Engineer: A phenylalanine on a strand marks this site on a sensory transduction regulator from Carnobacteriaceae.

The target sequence is: MTKITEQFEAILREKQIPLAKRQIDNGQILYNGKFQITKQHALPFGIVFDKEEGISDYQIVYHNLAFVTNFDKKAAVLELLNELNEMKSGYYRICLGADGEVYMRLLSRTSNDVVPLYEMLVTGSTIAKAVMPLIEAAAGISKPE

The starting 91-residue minibinder is: MSEEEKKVRKRVKEFVAQLVEAIDEENDEKIEKVGDELLEYLRKLADKVPLAKNILENIERRIKQREKRPEITTQEFGESIVVLIRYVLRS

This is the structural model for those sequences.
Amino acid sequence: MTKITEQFEAILREKQIPLAKRQIDNGQILYNGKFQITKQHALPFGIVFDKEEGISDYQIVYHNLAFVTNFDKKAAVLELLNELNEMKSGYYRICLGADGEVYMRLLSRTSNDVVPLYEMLVTGSTIAKAVMPLIEAAAGISKPE
Amino acid sequence: MSEEEKKVRKRVKEFVAQLVEAIDEENDEKIEKVGDELLEYLRKLADKVPLAKNILENIERRIKQREKRPEITTQEFGESIVVLIRYVLRS
């Protein structure tokens, strides 16, 4: 009866998390937002629902986790990401894109009981915060001043 | 660090501040204008200053990937460029 997106938006209002909602082609619904990790780094994320009723596939993507700007470091970063994906990323996959972006992505399914989905979103921000300095070190990125 | 690299770092940080302002204003035209000005600046210096070349190459890789993903908005792209530049400056 109650739509998945209505239940999700109710949690977002309760938690005061502002998201930009868009309907995209094929009836999918996209929410975009940012978690402030440090004063200098907001971590953008997106959540896509395939539909609003019944059981929906959904995905959560955290973008701009880090950038590999020197491709001589690519192998070291990939080795670290494999280690993190074994034990430290929970249900997320941490990946290196072709342009050097490090991102992490969760694919799952939900009913209109979206509390577990919200917990996955929060867990994602916690994982991102923990792994970012490790990825930066492997990529040869100096600490922020 | 050479004086040329110090000058590039300073100018690029000024461009980043302008990009952040445009993103905060949700002004897509300003984001694109500042981005184009930054690219023009970097292209003029890329053959002379290795830092300018490095920043430019990283940005151009993002532009190429964006062409494959038209759903990425100007706001989202601008934000990724700000983060990317900050990473290059910390490299």

Analyst: The binder meets that ring and its neighbours with its third and fourth helices. All structures here are modelled, and every outcome is a prediction, not a measurement.

Engineer: Does S80M, in the binder's fourth helix, leave affinity intact?

Analyst: No, predicted affinity drops. Ser80 only grazes the target's Asn64 and Phe67. The methionine variant cannot be placed reliably, so crowding is just a possibility.

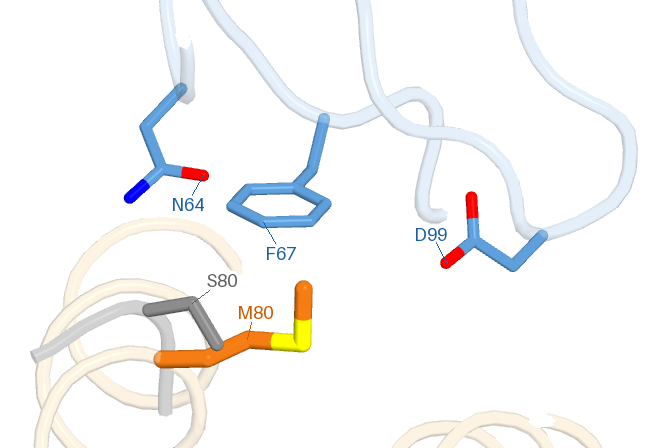
S80M near target Asn64, Phe67 and Asp99, with the old side chain gray, the new one orange and target residues blue. In every panel, a dashed line is a polar contact in that particular model; only those that persist from model to model count as bonds in the text.

Engineer: Does E76K, in the same helix, weaken or strengthen association?

Analyst: It is predicted to weaken it greatly. Glu76 brushes the target's Arg22 and Asn32. Lysine may repel that arginine, though the variant's position is uncertain.

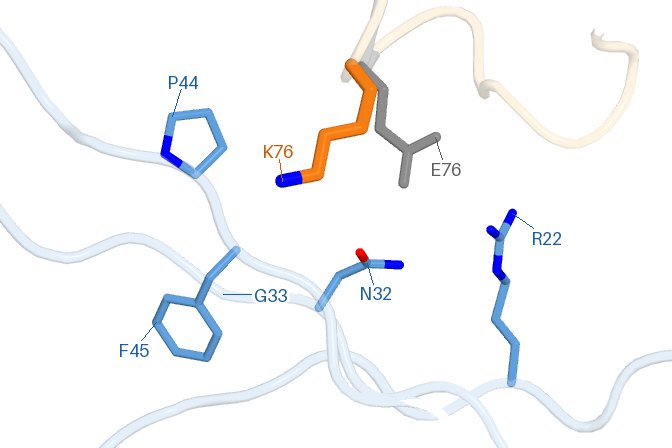
E76K, overlaid on the earlier pose, with target Arg22, Asn32 and Pro44.

Engineer: What do L84T and Y87S together do to complex formation?

Analyst: They are predicted to leave it about the same, and neither is kept. On helix four, Leu84 rests against target Phe67. Tyr87 contacts the target's His41, Ala66, Phe67 and Ile141, and hydrogen-bonds to its Glu136 and Leu65 backbone. The smaller replacements make only glancing contacts, and binder Asn58 loses its bond to the target's Thr69 backbone. The contacts don't explain why this costs so little.

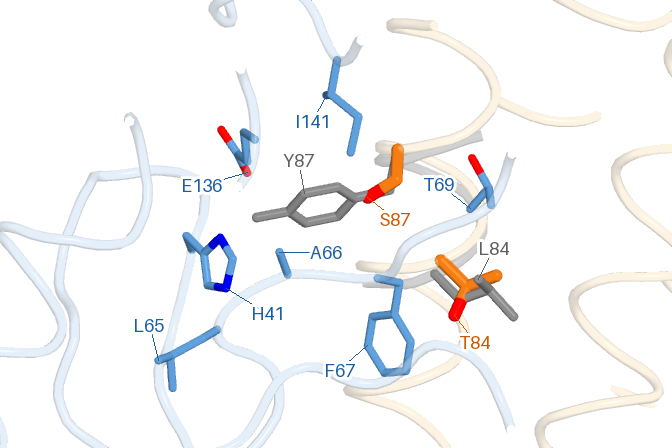
L84T and Y87S with target His41, Phe67, Glu136 and Ile141.

Engineer: How does predicted affinity change with N54H and Q65M, in helix three?

Analyst: It rises, and this becomes the working design. Asn54 scarcely reaches target Thr69, whereas histidine hydrogen-bonds to target Asn70. Met65 lies against target Asp99, as the glutamine does. The new bond may help, but neither swap is tested alone.

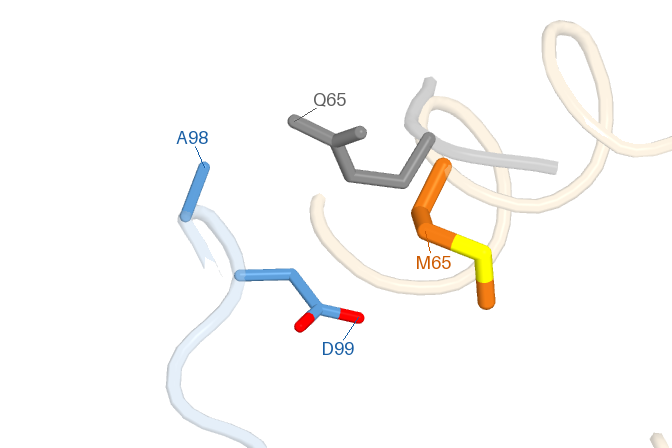
Q65M with target Ala98 and Asp99.

Engineer: Does affinity survive N58L, in that helix too?

Analyst: No, predicted affinity drops steeply. Leucine still touches target Thr69, but its side chain cannot make asparagine's hydrogen bond to that backbone, a likely cause. Binder His54 picks up a bond there, apparently without compensating, and a salt bridge from binder Glu76 to target Arg22 disappears.

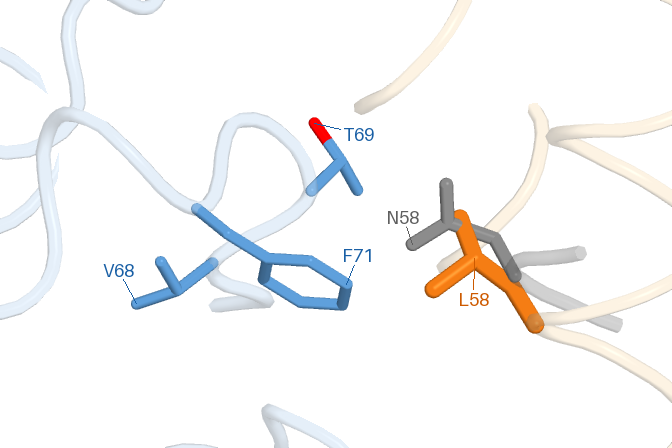
N58L with target Val68, Thr69 and Phe71.

Engineer: Do H54Y and S91T, the latter at the binder's tail, strengthen or weaken association?

Analyst: They weaken it sharply in the prediction. In the working design, His54 hydrogen-bonds to target Asn70, and Ser91 to target Thr69. The variant has no dependable placement, and either swap could be responsible.

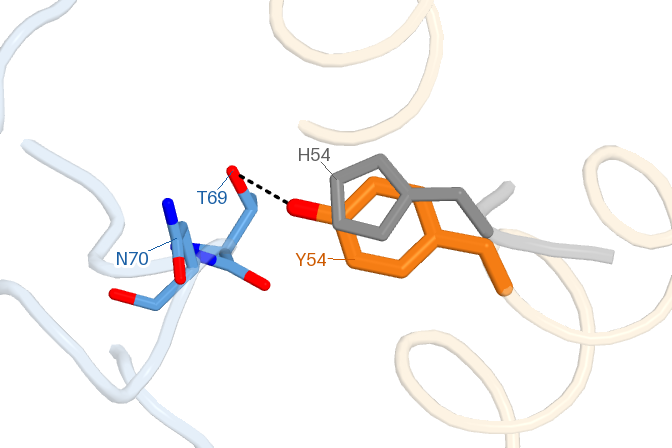
H54Y with target Thr69 and Asn70.

Engineer: Predict the effect of S80N on complex formation.

Analyst: It is predicted to be strongly disfavoured. Asparagine gains a hydrogen bond to target Asn64, which serine only skims, and binder His54 settles against target Thr69. These gains don't account for the result; perhaps this position has little room for anything larger than serine.

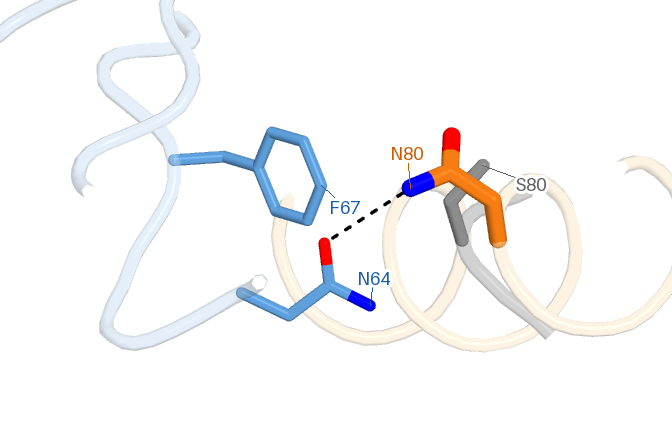
S80N with target Asn64 and Phe67.

Engineer: What happens to predicted affinity with E79L, next door?

Analyst: It falls a long way. Glu79 lies against target Lys34 and forms a salt bridge with it. No trustworthy arrangement emerges for leucine, but losing that charge pair is a plausible cause.

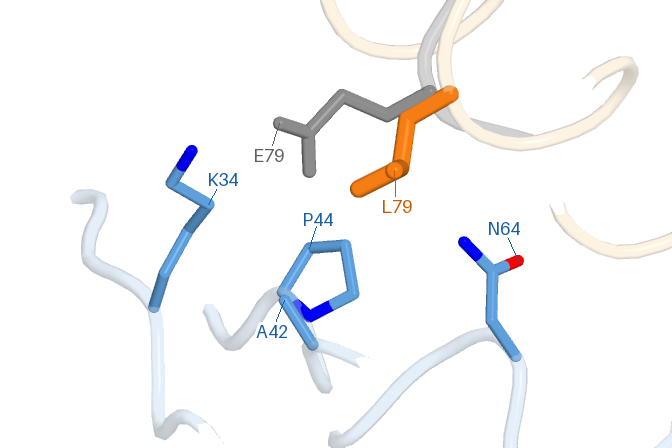
E79L, overlaid on the earlier pose, with target Lys34, Ala42, Pro44 and Asn64.

Engineer: Does Y87A leave affinity intact?

Analyst: Yes, predicted affinity is roughly intact, though the swap is not kept. Alanine gives up tyrosine's hydrogen bonds and broad packing, merely brushing the target's Phe67, Thr69 and Ile141. As with the earlier serine, this suggests the ring contributes less than its contacts imply.

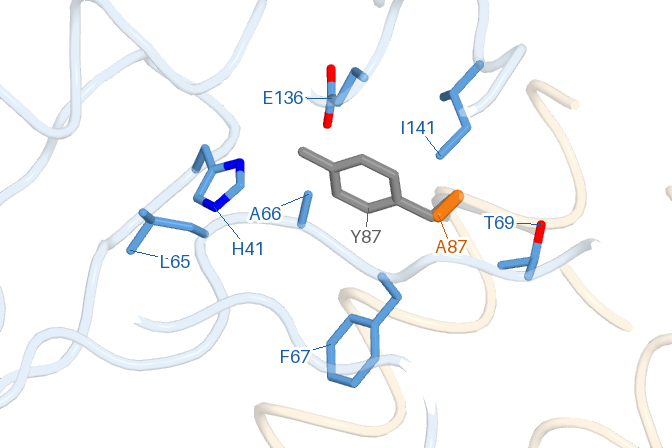
Y87A with target His41, Phe67, Thr69, Glu136 and Ile141.

Engineer: Does L84F weaken or strengthen association?

Analyst: It is expected to weaken it severely. Leucine fits against target Phe67, and a rigid ring may be too bulky there. The variant's geometry is too uncertain to confirm that.

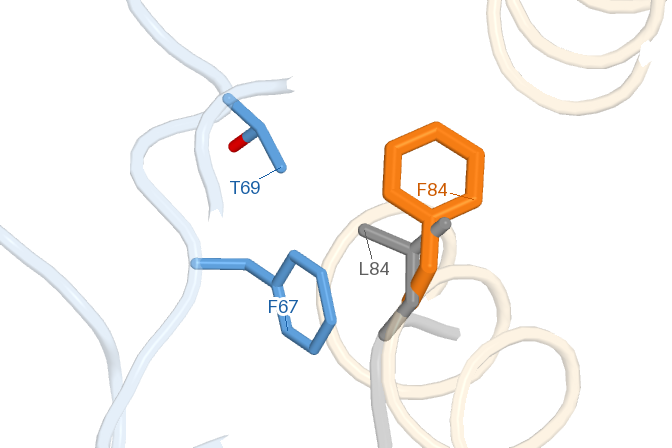
L84F with target Phe67 and Thr69.

Engineer: How does V88A, late in helix four, affect complex formation?

Analyst: Formation is predicted to be favoured, and the swap joins the working design. Valine presses on target Thr69, while alanine hardly touches it. Binder His54 now packs against that threonine, and binder Ser91 gains a backbone hydrogen bond to target Asn70, although binder Glu76 loses its bridge to target Arg22. The smaller side chain may let this target loop settle better.

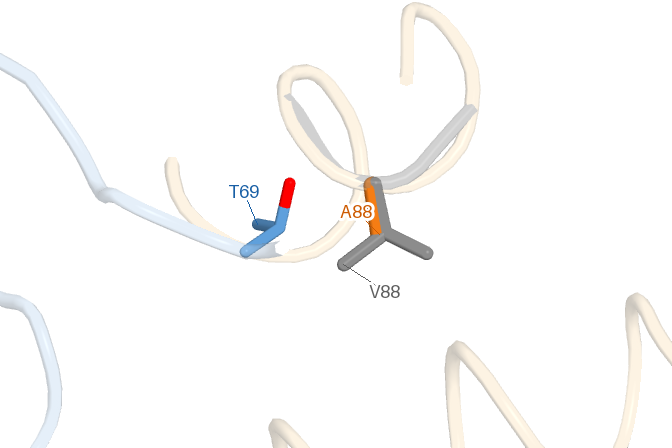
V88A with target Thr69.

Engineer: Describe the change in predicted affinity with A88L.

Analyst: It falls sharply. Alanine's light contact with target Thr69 gives way to a complex that cannot be modelled with confidence. With alanine also ahead of valine, space here seems limited.

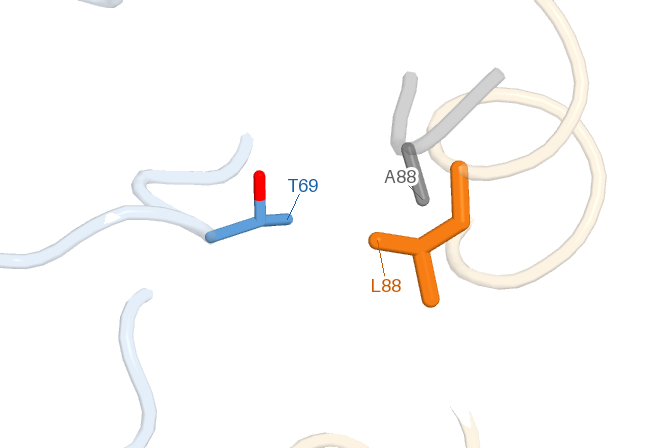
A88L with target Thr69.

Engineer: Is affinity preserved with S80Y and L84I together?

Analyst: No, predicted affinity drops heavily. Ser80 and Leu84 both sit by target Phe67, and how their replacements dock is unresolved. Tyrosine fits the pattern of larger residues faring poorly at binder position 80, but isoleucine's share cannot be separated.

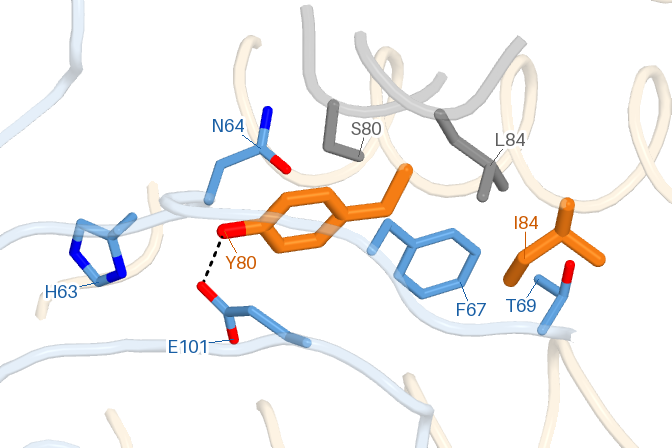
S80Y and L84I with target Asn64, Phe67 and Thr69.

Engineer: Does R61Q, in helix three, strengthen or weaken association?

Analyst: It weakens the modelled association. Both side chains lie against the target's Phe71 and Asp99, and the variant even adds packing from binder Asn58 and Ala88. Contacts alone don't explain the loss; arginine's positive charge may suit the nearby aspartate.

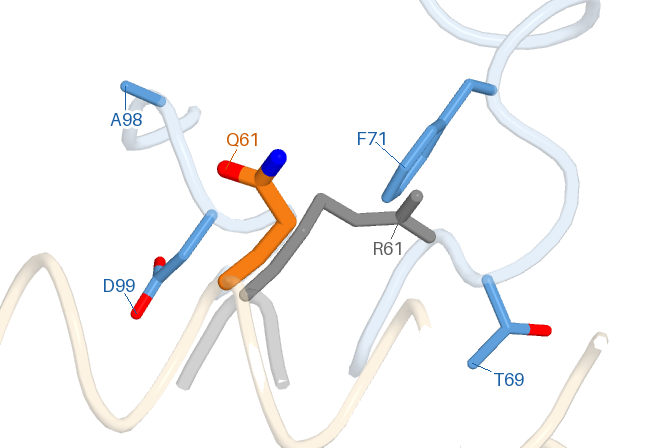
R61Q with target Phe71 and Asp99.

Engineer: What is the outlook for complex formation with L84S?

Analyst: It is predicted to be strongly disfavoured. Serine still meets target Phe67, but offers much less nonpolar surface than leucine, and binder Ser91 loses its backbone bond to target Asn70. Threonine, tolerated earlier alongside Y87S, may keep just enough of that surface, though the backgrounds differ.

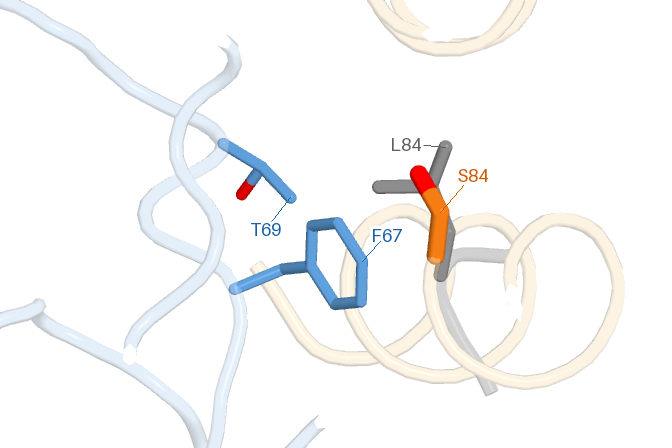
L84S with target Phe67 and Thr69.

Engineer: How does predicted affinity respond to K13R, in helix one?

Analyst: It holds about steady, so the working design keeps lysine. Lys13 just reaches the target's Glu145, and arginine forms a salt bridge with it. A pair at the chain's end may be too mobile to add much.

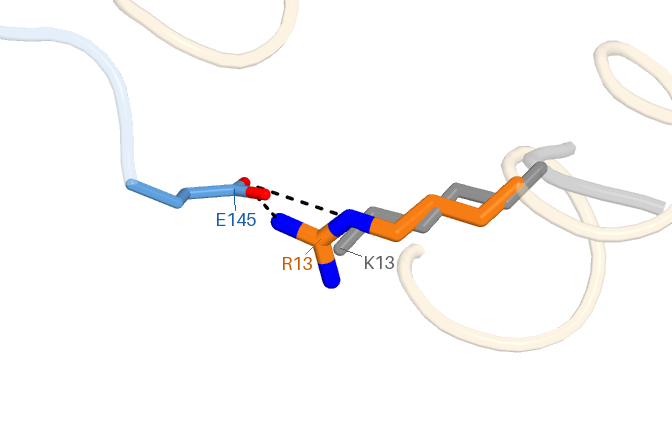
K13R with target Glu145.

Engineer: Which design comes out best overall?

Analyst: The one carrying N54H, Q65M and V88A. It is predicted to bind far better than the start, with a confidently modelled interface.

Its sequence is: MSEEEKKVRKRVKEFVAQLVEAIDEENDEKIEKVGDELLEYLRKLADKVPLAKHILENIERRIKMREKRPEITTQEFGESIVVLIRYALRS

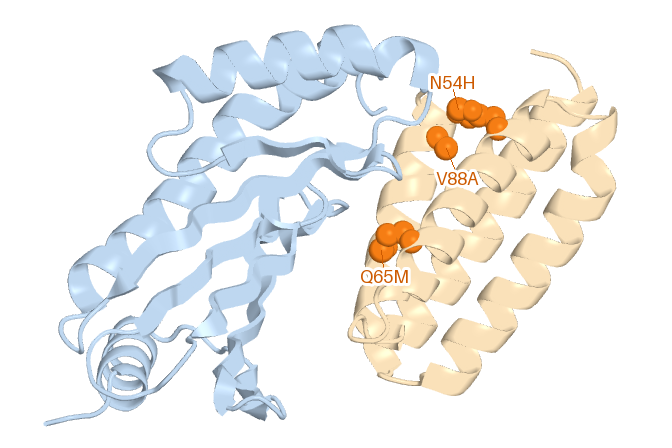
The final complex, with the target pale blue, the binder pale orange and side chains that differ from the start as orange spheres.

Engineer: So what does this target want from a binder?

Analyst: The predictions favour a medium-sized nonpolar side chain, binder Leu84, against target Phe67, flanked by small ones, binder Ser80 and Ala88. Along the target's Thr69 and Asn70 loop, they favour polar partners, most clearly binder Asn58, with binder Ser91 also bonding there. The binder's His54 and Met65 are supported only as a pair.

They also favour complementary charges: binder Glu79 at target Lys34, binder Arg61 near target Asp99, and glutamate over lysine at binder position 76, although its salt bridge appears dispensable. The binder's Arg62 and Arg90 pair with acidic target residues too, but no swap tests them.

The things to avoid are extra bulk at binder positions 80 and 88, phenylalanine or serine at 84, and leucine in place of the polar groups at 58 and 79. Binder Tyr87 can shrink at little predicted cost, and an added hydrogen bond or salt bridge does not by itself promise better predicted binding.